Student: The target is a PadR-like family transcriptional regulator from Acidithiobacillaceae: MLRFVVLQELDREPCHGYELIKRLTERSGGIYSPSPGMIYPMLTMLEELGLVLVTESGNKRRYSLTDRGKDFLDENRALTQAVAERLEALAKDDWENMRRHLQGLRDAVHERVAVAHGQRQVVARLEEILENALKQVRNL

The starting nanobody is: QLQLVESGGGLVQAGGSMRLSCAASGTNNIWLVGWHRQAPGKQRELVAKILFTIISYDDSVKGRFTISRDNTKNTVYLQMNSLKVEDTAVYYCAAMTKDEDGREYWGQGTQVTVSS

The predicted pose of the binder on its target:
Amino acid sequence: MLRFVVLQELDREPCHGYELIKRLTERSGGIYSPSPGMIYPMLTMLEELGLVLVTESGNKRRYSLTDRGKDFLDENRALTQAVAERLEALAKDDWENMRRHLQGLRDAVHERVAVAHGQRQVVARLEEILENALKQVRNL
Amino acid sequence: QLQLVESGGGLVQAGGSMRLSCAASGTNNIWLVGWHRQAPGKQRELVAKILFTIISYDDSVKGRFTISRDNTKNTVYLQMNSLKVEDTAVYYCAAMTKDEDGREYWGQGTQVTVSS
């Protein structure tokens, strides 16, 4: 699975190893974050198999897909497509869970304000709770 | 070339707290930094890391240890609370920089000993 994900990303755009890890992490919404210890040996193996080309400039390495690498992805089209759908589903599921939490919070605040009727201390407490949550999210 | 120097280790009683520091010099282009530990006779294991902005912990230290980074001092910290005898190990700071692909830099380590 990991090798198809790597090849697929390099087919989209050549990159350095750290950029590859960053793209995979972002594409899965942070749920799938491969370690350098998994990625760099994988890239070496893919180069040895002739699927990936490495271009060096100083201490940096740029990875790109060879013609054989593109053929390999095409020959495994069903697996490549299944991997892409799974990554997208992971990111979507994370967002749907977050939307449920936000909606629940909105509903709870609405209900509490509806019965507060002129009680400043309740409204002030709700505002404090929301401000603290916002600060915590912004500091992530 | 990146250099890492750990400090803050020592002897502490079980239940106590200790803060480790890892001062980095030579570059501020670090994208992965973490704390590892190696107990006597055991393999070195990852304790906590910061990957870009994502923080993660080994299950054995969740809720007790906190990793943080001060970019103005180019320093990474490990706050260790509720220490246990099994936390006894040499603790190492490790990092990777955008300036070099695939190379991981290590500090020399600092001993943490937790007595019962």

Tutor: Every structure and binding outcome here is a computed prediction, not a measurement.

Student: Numbering each chain sequentially, the first trial gives the binder tryptophan in place of Phe52 and phenylalanine in place of both Asp101 and Gly102. Is that affinity-enhancing, affinity-reducing or neutral?

Tutor: Strongly affinity-reducing, by prediction. Originally, Phe52 in CDR2 rests on the target's Tyr18, Ile21 and Lys22. In CDR3, Asp101 hydrogen-bonds to the target backbone at Asn59 and Arg61, while Gly102 grazes Tyr40. The variant cannot be placed reliably, and no single substitution can be blamed.

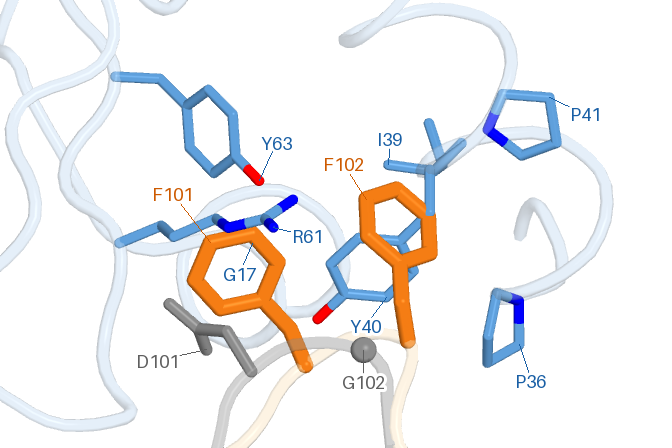
Phenylalanine in place of Asp101 and Gly102, overlaid on the earlier pose near target Tyr40 and Arg61, with old side chains gray, new ones orange and target residues blue. Only one of the repeated predictions is pictured each time, with dashes for its possible hydrogen bonds; some don't hold up in repeat predictions, and the text doesn't count them.

Student: True or false: valine in place of Met96, lysine in place of Glu100 and histidine in place of Asp101 loosen binding.

Tutor: True, predicted binding is far weaker. Met96 lies against target Pro36, and Glu100 hydrogen-bonds to target Asn59, but the variant has no dependable pose. Removing two acids near the target's Lys60 and Arg61 may contribute.

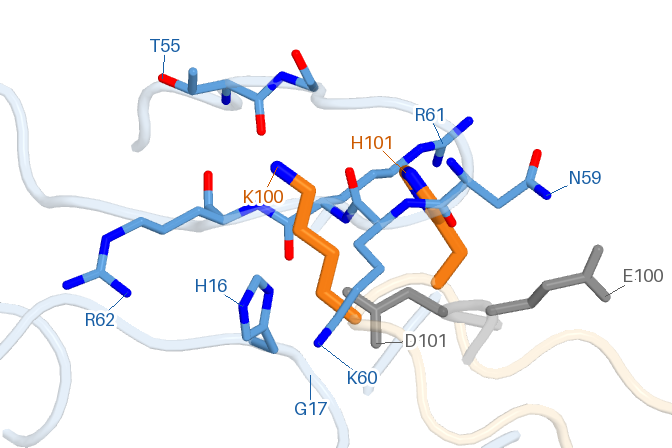
Histidine in place of Asp101 and lysine in place of Glu100, overlaid on the earlier pose near target Asn59, Lys60 and Arg61.

Student: What would you expect from methionine in place of Phe52 alone?

Tutor: Expect much weaker binding, with no clear pose. The starting design may depend on that ring lying against target Tyr18, Ile21 and Lys22.

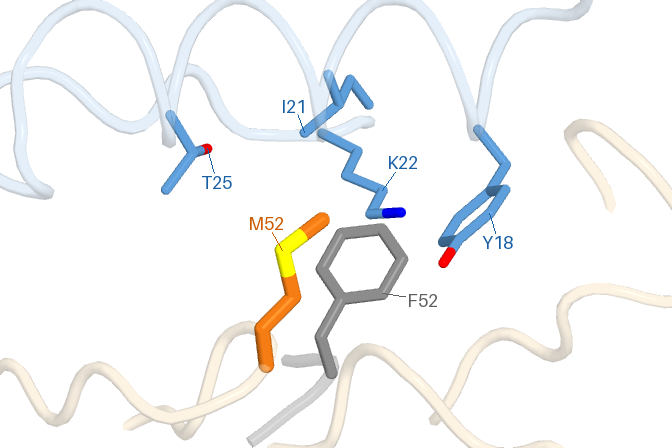
Methionine in place of Phe52, beside target Tyr18, Ile21, Lys22 and Thr25.

Student: Is binding tighter or looser with tyrosine in place of Leu32, phenylalanine in place of Met96 and isoleucine in place of Arg103?

Tutor: Tighter in the model, so this becomes the current lead. Tyr32 in CDR1 keeps leucine's contact with target Pro36, while Phe96 reaches both Pro36 and Tyr40. Neither residue at 103 makes steady contact. Elsewhere, binder Trp31, Leu51 and Ile54 gain target Tyr40, Ser33 and Gly30 respectively, though Asp101 loses its bond to Arg61. Aromatic rings often stack well on proline, but this trial cannot assign credit.

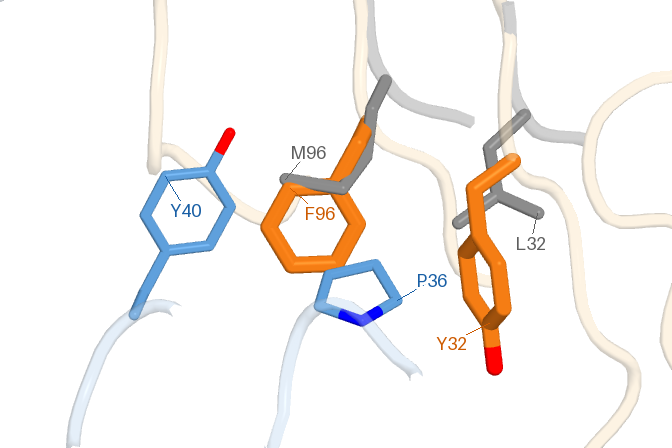
Phenylalanine in place of Met96 and tyrosine in place of Leu32, beside target Pro36 and Tyr40.

Student: How would you classify leucine in place of Phe52 in this lead?

Tutor: Predicted neutral, so Phe52 stays. Leucine keeps target Tyr18 and Thr25 but loses Ile21 and Lys22. Binder Glu100 gains a hydrogen bond to target Asn59, perhaps compensating.

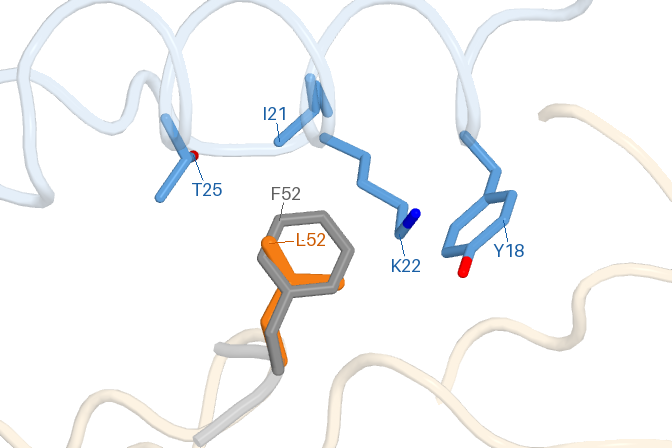
Leucine in place of Phe52, beside target Tyr18, Ile21, Lys22 and Thr25.

Student: True or false: tyrosine in place of Thr53 weakens binding.

Tutor: False; computed binding is roughly equal, and Thr53 stays. Threonine only brushes target Leu140, and tyrosine only grazes target Gly30, suggesting a peripheral position.

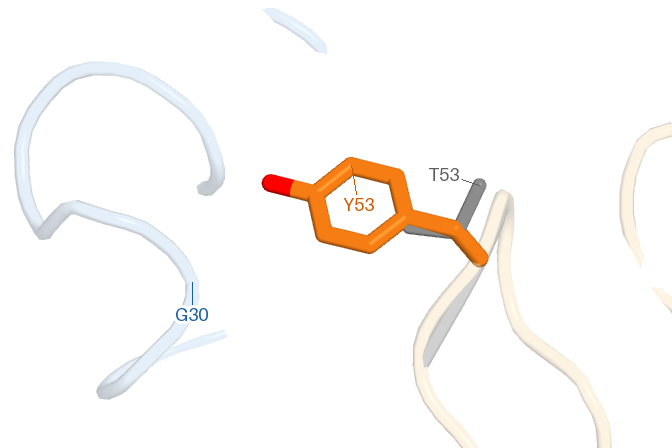
Tyrosine in place of Thr53 near target Gly30, with the old binder overlaid on the new pose.

Student: What would you expect from methionine in place of Phe52 now?

Tutor: Expect roughly unchanged binding, so the lead stands. Methionine holds target Tyr18, Ile21 and Lys22 but not Thr25. Binder Asp101 gains target Lys60, while binder Leu51 loses Ile21. The same substitution badly hurts the starting design, so the improved interface may rely less on this ring.

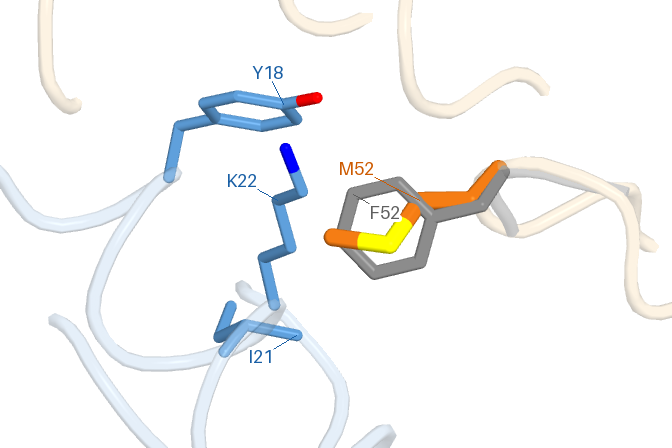
Methionine in place of Phe52 near target Tyr18, Ile21 and Lys22, with the old binder overlaid on the new pose.

Student: Does phenylalanine in place of Trp31 make a tighter or looser binder?

Tutor: Far tighter, as modelled, and it becomes the current lead. The smaller ring keeps target Tyr18, Ile21 and Pro36 but gives up Tyr40. Binder Asp101 trades a hydrogen bond to the target backbone at Tyr18 for one at Arg61 and gains Lys60, while binder Glu100 bonds to Asn59. Less bulk may let CDR3 settle better.

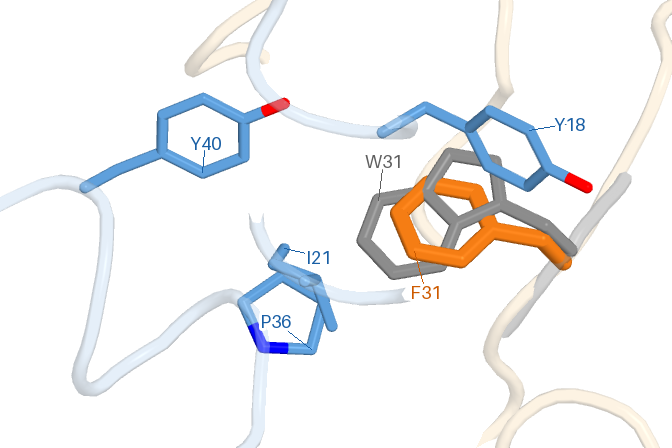
Phenylalanine in place of Trp31, beside target Tyr18, Ile21, Pro36 and Tyr40.

Student: Classify lysine in place of Phe52.

Tutor: Sharply affinity-reducing in the prediction. Phenylalanine covers target Tyr18, Ile21, Lys22 and Thr25, whereas lysine yields no trustworthy pose. A positive charge probably suits neither this largely nonpolar patch nor Lys22.

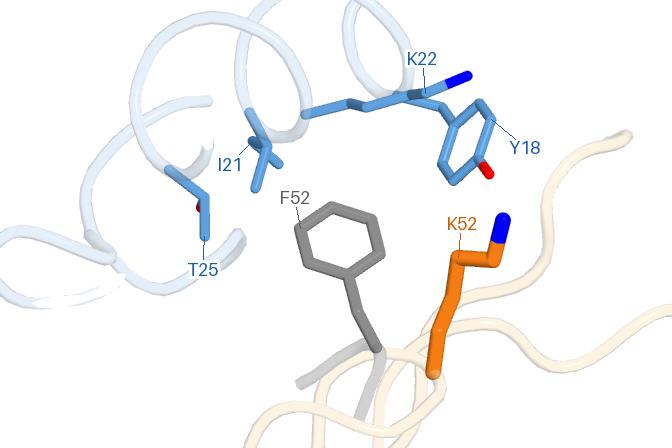
Lysine in place of Phe52, beside target Tyr18, Ile21, Lys22 and Thr25.

Student: True or false: methionine in place of Phe96 loosens binding.

Tutor: True, this reversal is predicted to bind far less tightly. Methionine touches target Pro36 and Tyr40 but misses Gly37. The binder shifts, its Phe52 losing target Thr25 and its Ile103 losing target Asn59. The rigid ring seems to hold the nanobody in position.

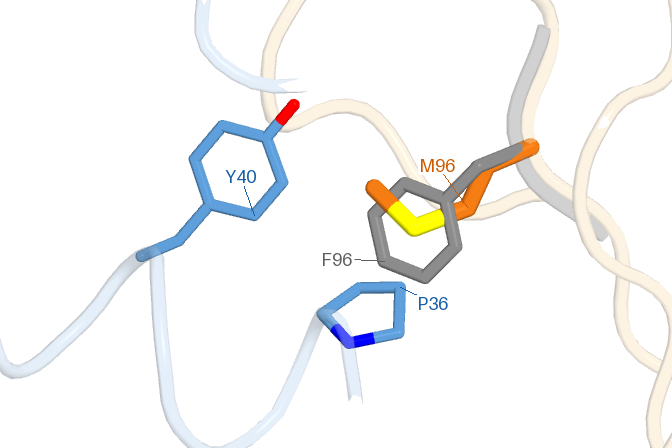
Methionine in place of Phe96 near target Pro36 and Tyr40, with the old binder overlaid on the new pose.

Student: What would you expect from leucine in place of Tyr32?

Tutor: Expect much weaker binding. Tyrosine spans target Ser35 and Pro36, while leucine reaches only Pro36. Binder Leu51 and Asp101 also lose target Ile21 and Lys60 respectively. The broad ring probably covers this edge of the helix better.

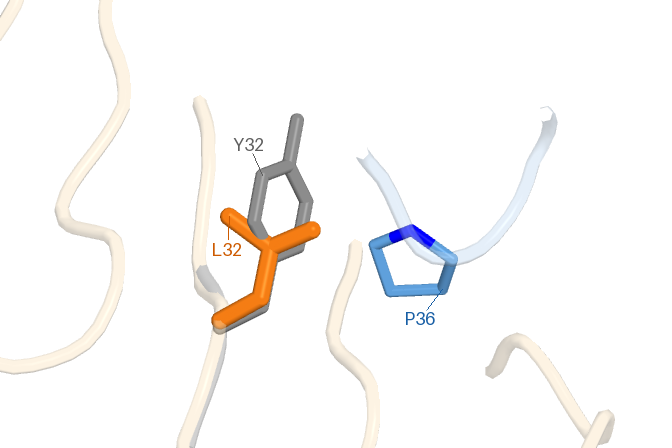
Leucine in place of Tyr32 near target Pro36, with the old binder overlaid on the new pose.

Student: Is binding tighter or looser with tyrosine in place of Leu51, alanine in place of Asp101 and leucine in place of Ile103?

Tutor: Far looser, by prediction. Asp101 hydrogen-bonds to target Tyr40 and the backbone of Gly17, Asn59 and Arg61; alanine merely touches Arg61. Tyr51 loses target Ile21 but bonds to the backbone of Ser33, a residue binder Ile54 now touches too. Leu103 loses target Asn59. The missing aspartate network is a plausible cause, though not isolated here.

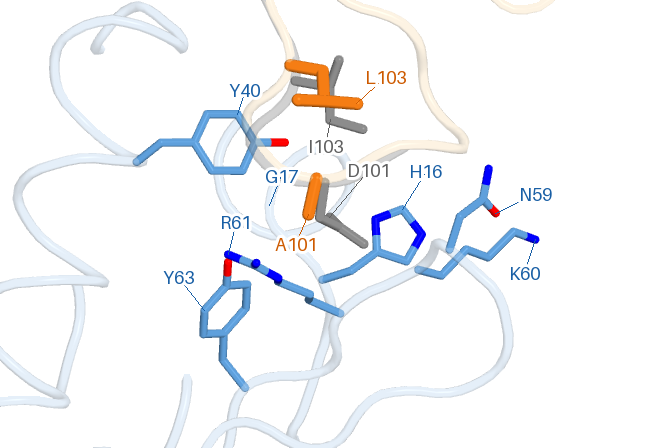
Alanine in place of Asp101 and leucine in place of Ile103, beside target Gly17, Tyr40, Asn59 and Arg61.

Student: How would you classify serine in place of Asp101 alone?

Tutor: Affinity-reducing, as computed. Serine keeps the bonds to the target backbone at Asn59 and Arg61 but loses those to Gly17 and Tyr40. A short hydroxyl apparently cannot serve as many partners as a carboxylate.

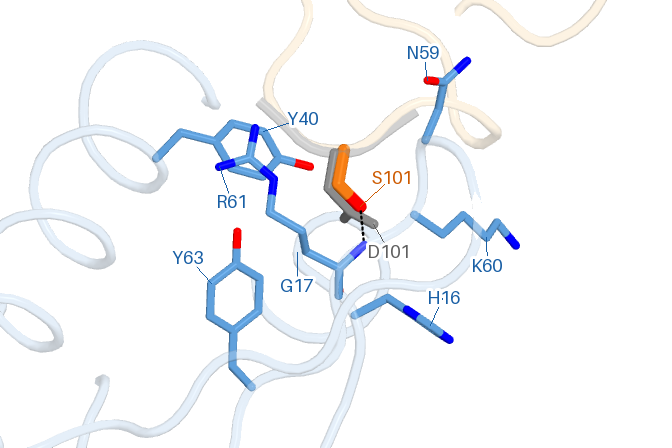
Serine in place of Asp101, beside target Gly17, Tyr40, Asn59 and Arg61.

Student: True or false: threonine in place of Phe52, tryptophan in place of Phe96 and serine in place of Asp101 weaken binding.

Tutor: True, modelled binding is far weaker. Thr52 only skims target Lys22, Ser101 has no steady contact, and Trp96 leaves target Gly37 and Tyr40 to lie along Ile21 and Ser33 through Pro36. In this shifted pose, binder Lys49 gains hydrogen bonds, but Phe31 and Tyr32 lose target Pro36. The three substitutions' effects cannot be separated.

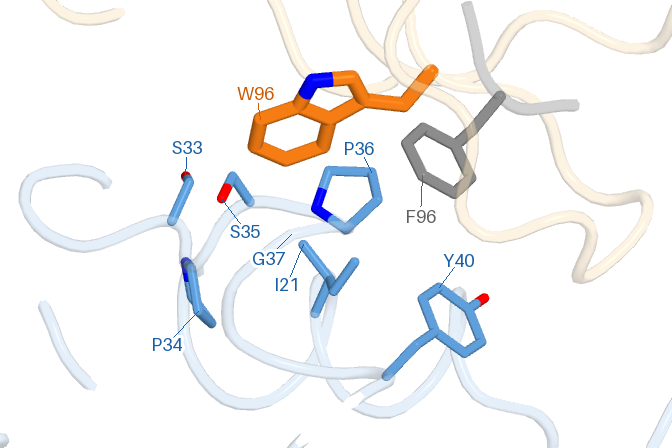
Tryptophan in place of Phe96, beside target Ile21, Ser33, Pro36 and Tyr40.

Student: What would you expect from lysine in place of Tyr32?

Tutor: Expect much weaker binding. Like leucine, lysine keeps target Pro36 and loses Ser35, which suggests that the missing ring matters more than the added charge.

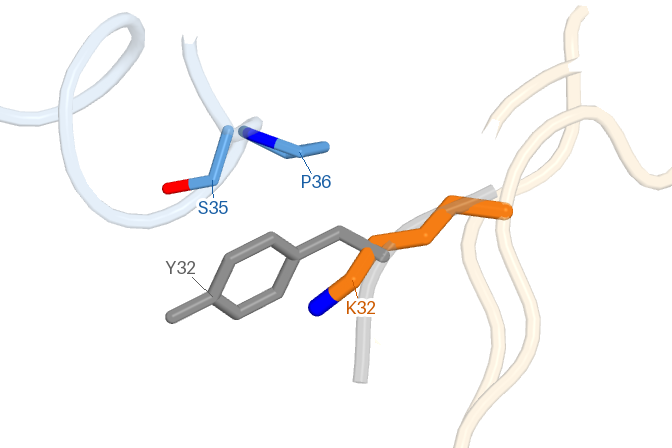
Lysine in place of Tyr32, beside target Ser35 and Pro36.

Student: Which design is best overall?

Tutor: The current lead, carrying Phe31, Tyr32, Phe96 and Ile103. Its interface is confidently modelled, and its predicted binding is far better than the starting design's: QLQLVESGGGLVQAGGSMRLSCAASGTNNIFYVGWHRQAPGKQRELVAKILFTIISYDDSVKGRFTISRDNTKNTVYLQMNSLKVEDTAVYYCAAFTKDEDGIEYWGQGTQVTVSS

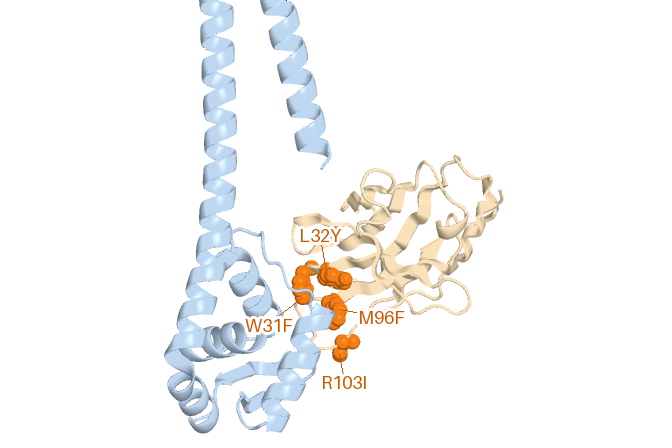
The final complex, with the target pale blue, the binder pale orange and side chains that differ from the start as orange spheres.

Student: What does this target want from a binder?

Tutor: The predictions favor aromatic rings around target Pro36: phenylalanine over tryptophan at binder position 31, tyrosine over leucine or lysine at 32, and phenylalanine over methionine at 96. They favor aspartate at 101, bonding to target Tyr40 and nearby backbone. Position 52 needs a hydrophobic side chain against the target's Tyr18 helix. Phenylalanine is safest, with leucine and methionine tolerated in an improved design. Ile103 is never tested alone, so its value is uncertain. The predictions argue against lysine at 52, trimming Asp101, or giving up the rings at 32 and 96.